# Side-chain edits to a minibinder against D-alanine–poly(phosphoribitol) ligase subunit 2

The target was D-alanine–poly(phosphoribitol) ligase subunit 2.

Target sequence: MSHTDAIRQFVITEFLPDLDPGDLADDHDLITDSVIDSVGTLKLIAWVENTFDLRVGDTELDPDNFRTVTAIDSFIARMREAEAAEN

Starting binder sequence: SPRAAIRRAFNELAAKAQKSALRLAKAVRESDNPDEVPPEAREAFYADVKPILKEAKEKGVDLVEMVFEIFRLVRRYAPEKFAGQFIEFLDSLQ

Co-folded model of the target and the binder:
């Protein structure tokens, strides 16, 4: 299940409150273009953990996992698959 | 080269952060409550992190990468609850 709408809404609400929802491309580099700064990236990680009931471990604390809306969605999907396989 | 100098600066700053994180870990092990960082150890860690981030910015070190490295150290060496407190601390610096 894709979560790109929720991710996009969070990024806009927290970092780009004046942006129209359709103006944030899912492959736009949020970090290099300074849409989010270093602290903002950690807030995003906390939001992902709380919203999707996930634990982001040390090996997953890699900026590339959170660089774009698409990357974040793919990360969530991978974590969901790992959790489902454990059951 | 300029890239090599930035990489050396990153490594030196990461080493300073690691030494500070190990002092924090020691304080937690010696405390009565292993689920929390004692306030004095927390404040000492924050006092160490501030100049590290300032120097990283001055030397052109990627702050996202430096903050992630320090956050990894926090997750590795500090109680789980401290990670959120550390994010609040970083937010207060803006």

All structures and outcomes here came from computed predictions, and none was measured.

## Helix 3 and the binder's C-terminus

Under E65D and F71H, the first candidate's predicted affinity moved downward from that of its parent, the starting design. On binder helix 3, F71 had rested against target L42 and L61, while E65 had only grazed target P63. Polar histidine may have suited the leucines poorly, but the candidate could not be placed reliably on the target, so the cause stayed uncertain.

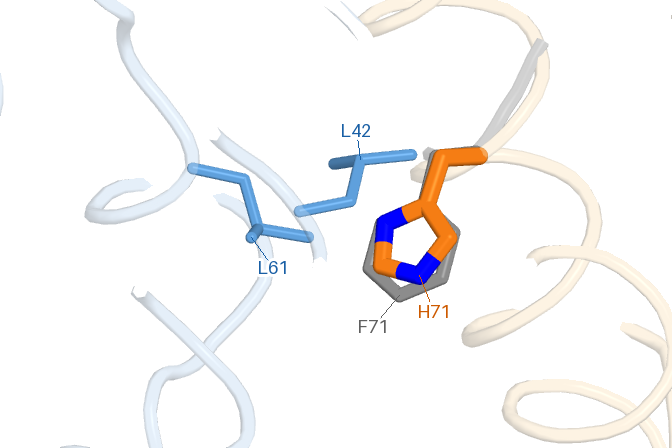
F71H beside target L42 and L61, with the old side chain gray, the new one orange and target residues blue. Throughout, dashed lines are the polar contacts of just the one model drawn; the text goes by what most predictions agree on, which may be fewer bonds.

With L63M and Q94R applied, predicted binding went up sharply. Binder position 63 skimmed target S38 as either residue. At the C-terminus, Q94's hydrogen bond to target D37 became a salt bridge from R94, which also lay against target V39, despite the nearby positive charge of target K43. Elsewhere, binder F68 reached target F66, and binder R76 paired with target D58. The new charge pairs plausibly helped, though neither edit was tested alone. This candidate became the parent.

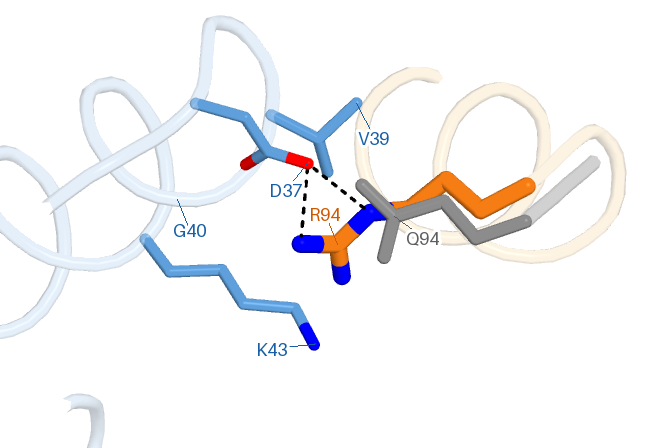
Q94R with target D37, V39, G40 and K43.

Here F68L and R72K kept predicted binding about steady, and the parent was retained. Binder F68 had spread across target T41, L42, I45, L61, D62, P63 and F66, whereas leucine reached only L61 and P63. Binder K72 lay along target D58 and L61 without arginine's hydrogen bond to the L61 backbone. Neither that bond nor the ring's broad coverage appeared essential.

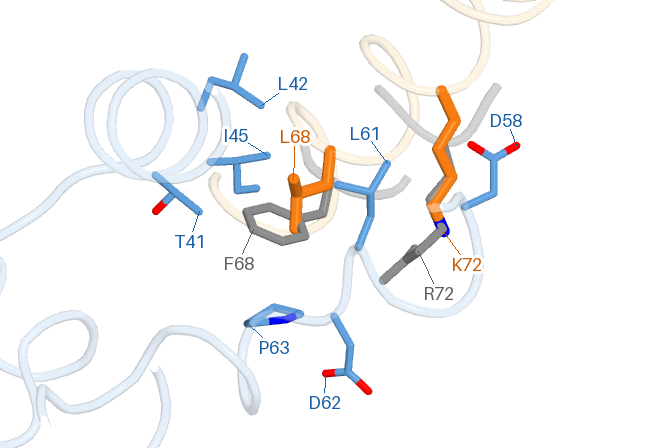
F68L and R72K with target residues including I45, D58, L61 and P63.

As a result of F68W, L90R and R94E, much predicted affinity was lost. No reliable bound arrangement emerged, leaving only the old contacts as clues. Tryptophan may have crowded the patch around target L61, arginine put a charge where binder L90 had met target V39, and glutamate at binder position 94 could have repelled target D37.

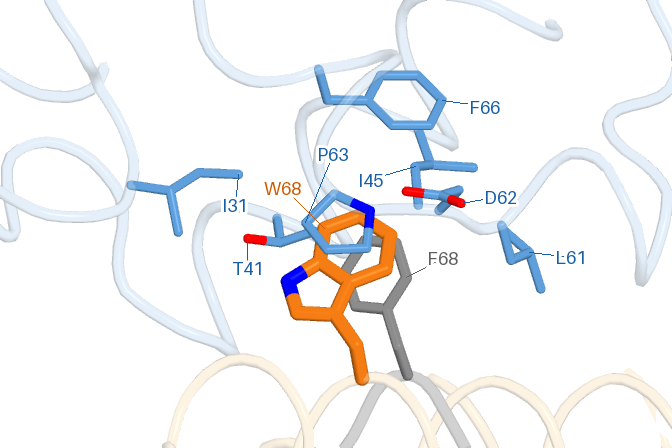
F68W with target residues including T41, I45, L61 and F66.

The next candidate carried F68Y and E80D, and it was predicted to be a far looser binder than the parent. Binder Y68 kept most of phenylalanine's contacts and hydrogen-bonded to target T41, but lost target F66. On helix 4, the shorter D80 gave up E80's salt bridge to target R55. Burying a hydroxyl or losing that charge pair could each have been costly.

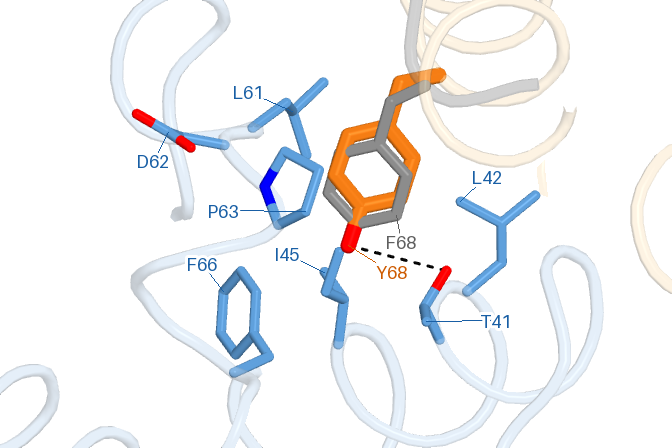
F68Y with target residues including T41, L42, I45 and F66.

When E40G and F68M were applied, the hold on the target was predicted to strengthen, and both edits passed into the new parent. Binder position 40, on helix 2, had no lasting target contact before or after. Binder M68 kept target L61, D62, P63 and F66 but let go of T41, L42 and I45, while binder V64 picked up target T41. Flexible methionine may have fitted this largely nonpolar patch more comfortably than a ring, although its effect was not separated from that of E40G.

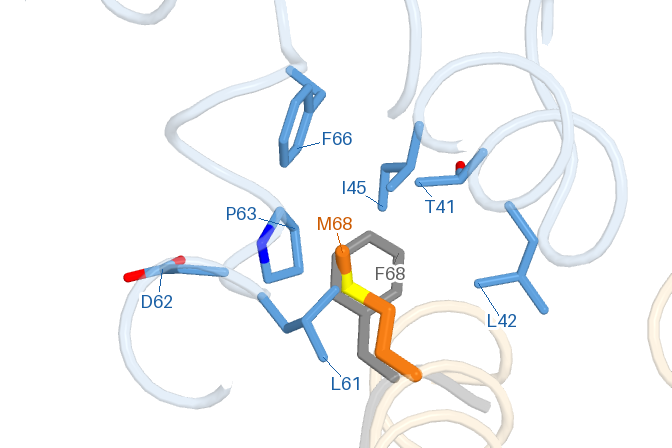
F68M with target residues including L61, D62, P63 and F66.

## Helix 4 against target V39, L42 and K43

Under M63T and L90W, predicted affinity moved steeply downward. Binder position 63 still only brushed target S38. On helix 4, W90 kept leucine's contact with target V39 and added a hydrogen bond to target S38, but binder V64 lost its own contact with that serine. The bulky indole may have disturbed how the neighboring helix sat.

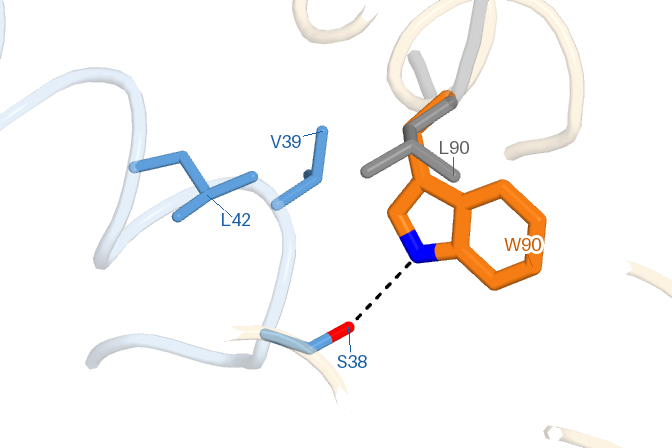
L90W with target S38, V39 and L42.

With F71Y, I87E and D91E applied, predicted binding went down. Binder Y71 still met target L42 and L61, and binder E91 kept the salt bridge to target K43 while losing aspartate's packing against V39 and K43. Binder E87 stayed against target L42, putting a carboxylate where isoleucine had offered hydrocarbon. Stripping water from a charge to cover a leucine is generally unfavorable, which offered one explanation.

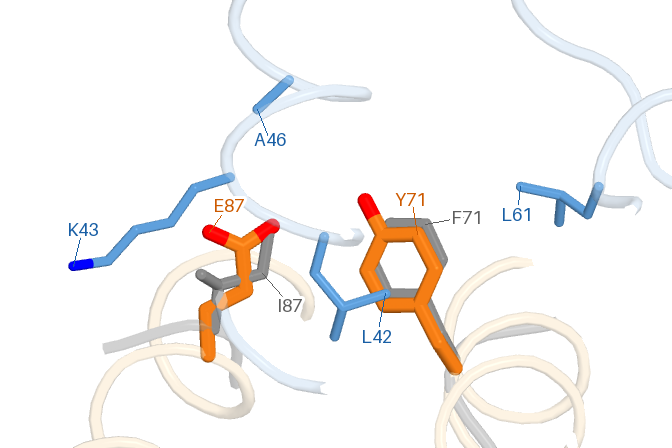
I87E and F71Y with target L42, K43, A46 and L61.

## The charged edge around target E49

Here R75N and L90I lowered predicted binding greatly. On helix 3, R75 had formed a salt bridge with target E49 and a hydrogen bond to the backbone of target V56, although it sat near the like-charged target R55. Short, neutral asparagine made neither bond and scarcely reached target V56, D58 and L61. Binder I90 preserved the contact with target V39, so position 75 seemed the likelier cause.

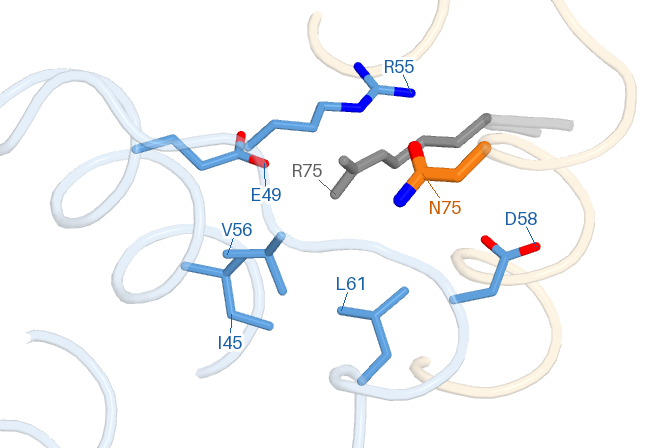
R75N with target residues including E49, R55, V56 and D58.

As a result of V67L and R75M, a large share of predicted affinity was lost. Binder M75 was long enough to lie against target G57 and L61, but could not replace arginine's bonds to target E49 and V56. Binder L67 kept target S38 and traded L42 for V39, while binder M68 lost target L61. Both the missing charge and the shifted packing may have contributed.

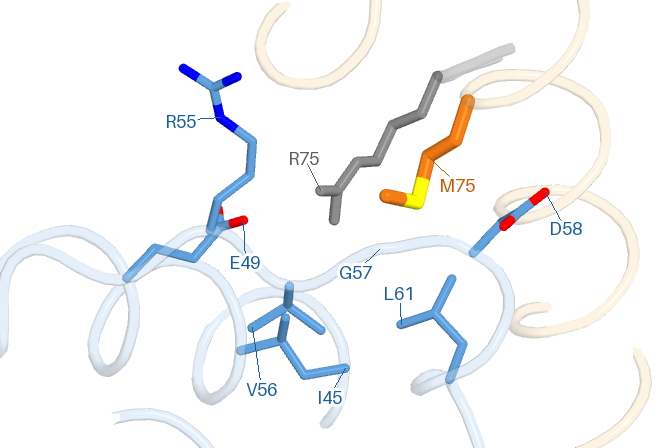
R75M with target residues including E49, V56, G57 and L61.

## The surface around target S38 and L42

The candidate with V64T and V67N was modelled as a looser binder than the parent. Both helix 3 valines had offered small nonpolar surfaces. Binder T64 held on to target S38, T41 and P63 but lost I31, and binder N67 hydrogen-bonded to target S38 but lost L42. The new bond apparently did not repay the missing hydrophobic contacts.

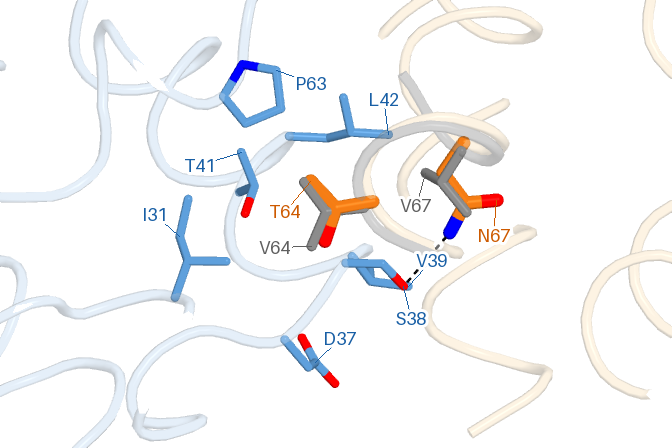
V64T and V67N with target residues including I31, S38, L42 and P63.

When V64W and R75W were applied, binding was expected to weaken greatly. Binder W64 exchanged target I31 for D37, and binder W75 leaned on target D58 without the bonds to E49 and V56. Binder M68 moved from target D62 and P63 toward S38, T41 and L42, and binder V67 lost target L42. These shifts suggested that the large rings had displaced helix 3.

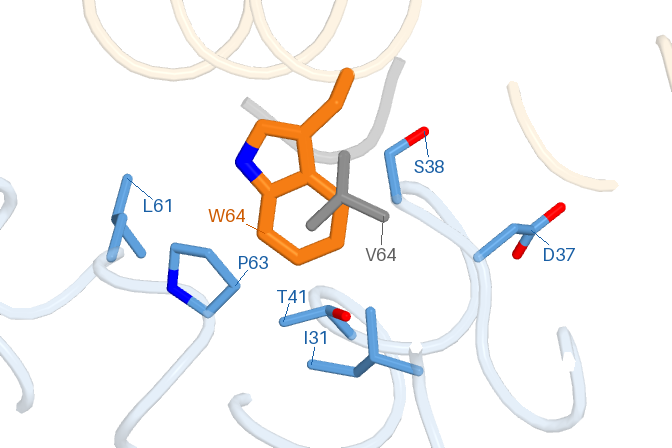
V64W with target residues including I31, D37, S38 and P63.

Under F71Y and I87Q, predicted affinity moved far downward. Binder Y71 again kept target L42 and L61. Binder Q87 stayed against target L42 and added a hydrogen bond to its backbone, while binder D91 lost target V39. A polar amide may have been a poor substitute for isoleucine, but such modest contact changes did not explain the size of the drop.

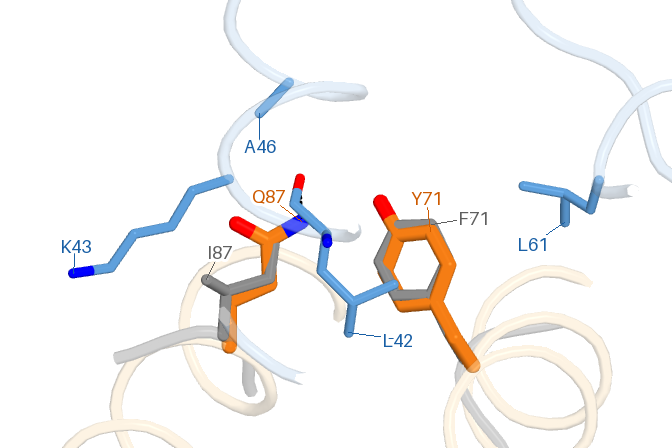
I87Q and F71Y with target L42, K43, A46 and L61.

With M63Q and V64N applied, predicted binding went down sharply. Binder Q63 lost methionine's faint touch on target S38. Binder N64 hydrogen-bonded to that serine's side chain and backbone, but gave up valine's contacts with target I31, T41 and P63. Binder V67 also lost target L42, and binder M68 left target D62 and P63. Again, added hydrogen bonds seemed a poor trade for nonpolar fit.

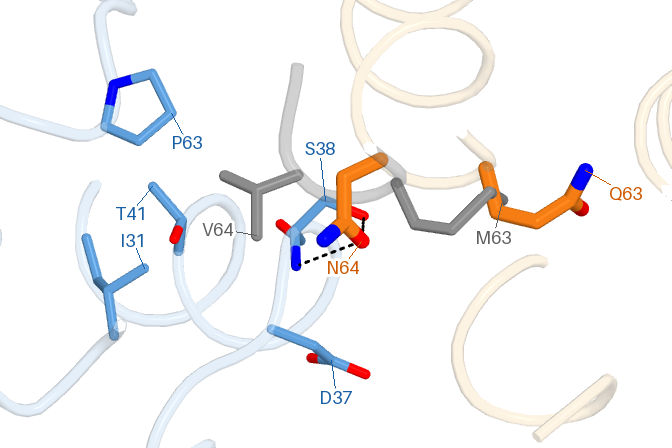
V64N and M63Q with target I31, D37, S38, T41 and P63.

Here F71Y and D91E kept predicted binding roughly steady, and neither was carried forward. Binder Y71 retained target L42 and L61, while binder E91 kept its packing and salt bridge with target K43 but lost V39. This candidate differed from the earlier F71Y, I87E and D91E combination only by keeping I87, which tied that earlier loss to I87E. It also cast suspicion on I87Q, since tyrosine at binder position 71 could be tolerated.

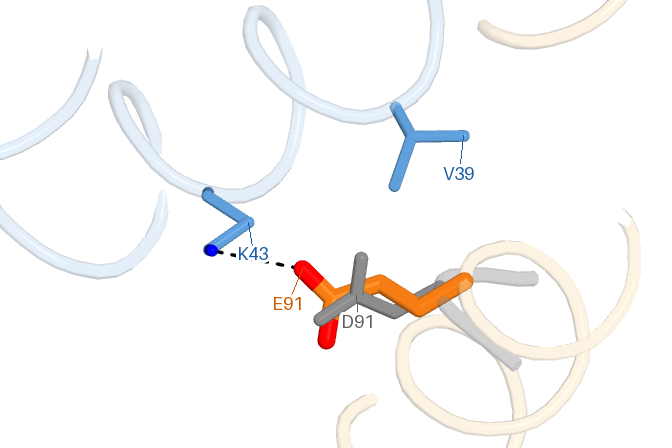
D91E with target V39 and K43.

## Helix 3 along target V56 to P63

As a result of M68I, F71I and L90F, predicted affinity was heavily reduced. Binder I68 kept target L61 and P63 but lost D62 and F66, and binder I71 kept target L42 but lost L61. Binder F90 touched target S38 as well as V39. Isoleucine, branched close to the backbone, may have lacked reach, or the ring at position 90 may have been too bulky.

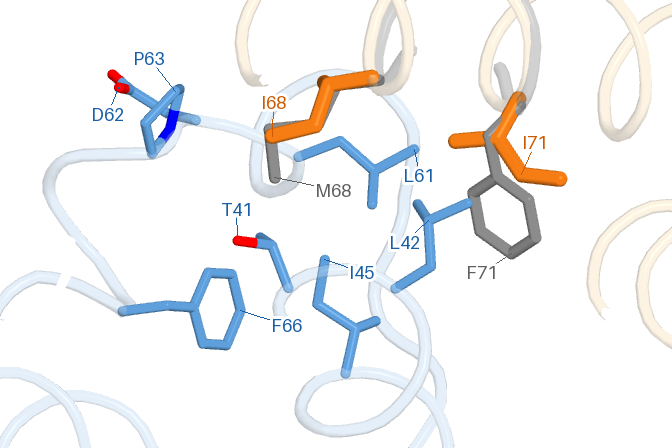
M68I and F71I with target residues including L42, L61, P63 and F66.

The candidate carrying Q18R, E69V and R75K was predicted to be a tighter binder than the parent and replaced it. Binder positions 18 and 69 made no persistent target contact in either form. Binder K75 preserved the bonds to target E49 and V56, lay against target D58 and L61, and no longer held its charge close to target R55. Binder M68 also exchanged target D62 for I45. Lysine may have kept the attraction with less repulsion, though the other edits could have contributed indirectly.

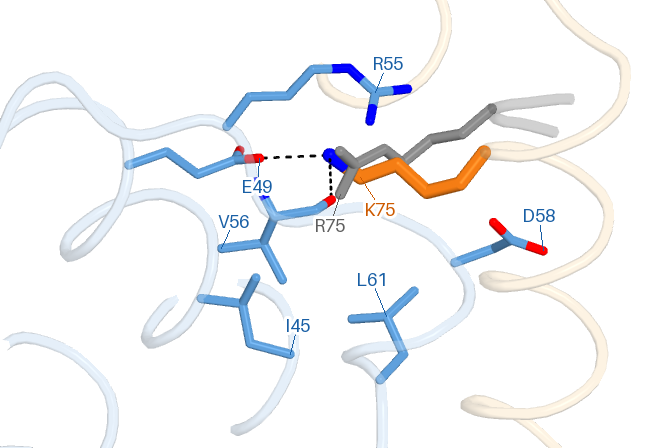
R75K with target I45, E49, R55, V56, D58 and L61.

When M63L, V64M and R76S were applied, binding was predicted to weaken greatly. Binder position 63 still just grazed target S38, and binder M64 added target T41 to valine's contacts. Binder S76 offered target D58 only a hydrogen bond in place of arginine's salt bridge and packing. Binder M68 lost target I45, and binder K75 lost target L61. The missing charge pair, extra bulk at position 64, or both could have been responsible.

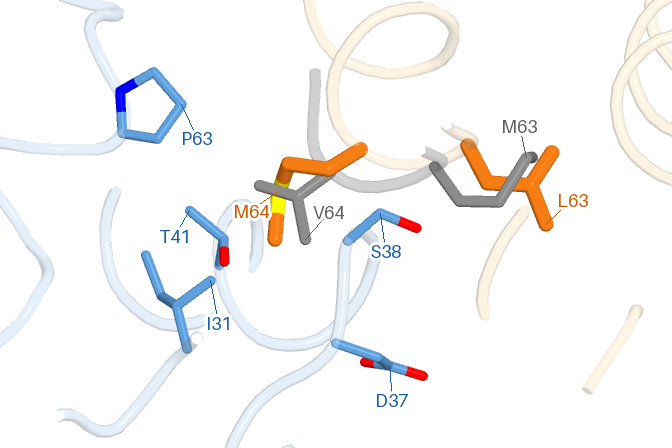
V64M and M63L with target I31, D37, S38, T41 and P63.

## The interface as a whole

The best design carried Q18R, E40G, L63M, F68M, E69V, R75K and Q94R. Its interface was modelled with confidence, and it was predicted to bind far better than the start.

Final binder sequence: SPRAAIRRAFNELAAKARKSALRLAKAVRESDNPDEVPPGAREAFYADVKPILKEAKEKGVDMVEMVMVIFRLVKRYAPEKFAGQFIEFLDSLR

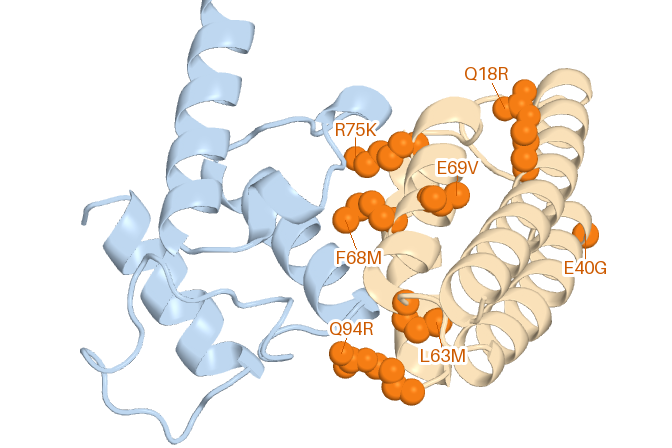
The final complex, with the target pale blue, the binder pale orange and side chains that differ from the start as orange spheres.

The predictions favored a nonpolar center on binder helices 3 and 4. Small valines at 64 and 67 covered target I31, S38, L42 and P63. Methionine at 68 met target I45, L61 and P63, with phenylalanine or leucine also workable. An aromatic ring at 71 spanned target L42 and L61, while binder I87 and L90 covered target L42 and V39, respectively.

Around that center, they favored complementary charges: binder K75 for target E49 and the V56 backbone, binder R76 for target D58, an acid at binder 91 for target K43, and binder R94 for target D37. Most edits came in groups, so individual roles remained inferences. Still, the predictions argued against removing those charges, placing polar side chains at binder 64, 67 or 87, enlarging the ring at 68, or adding bulk at 64 or 90, even when a new hydrogen bond appeared.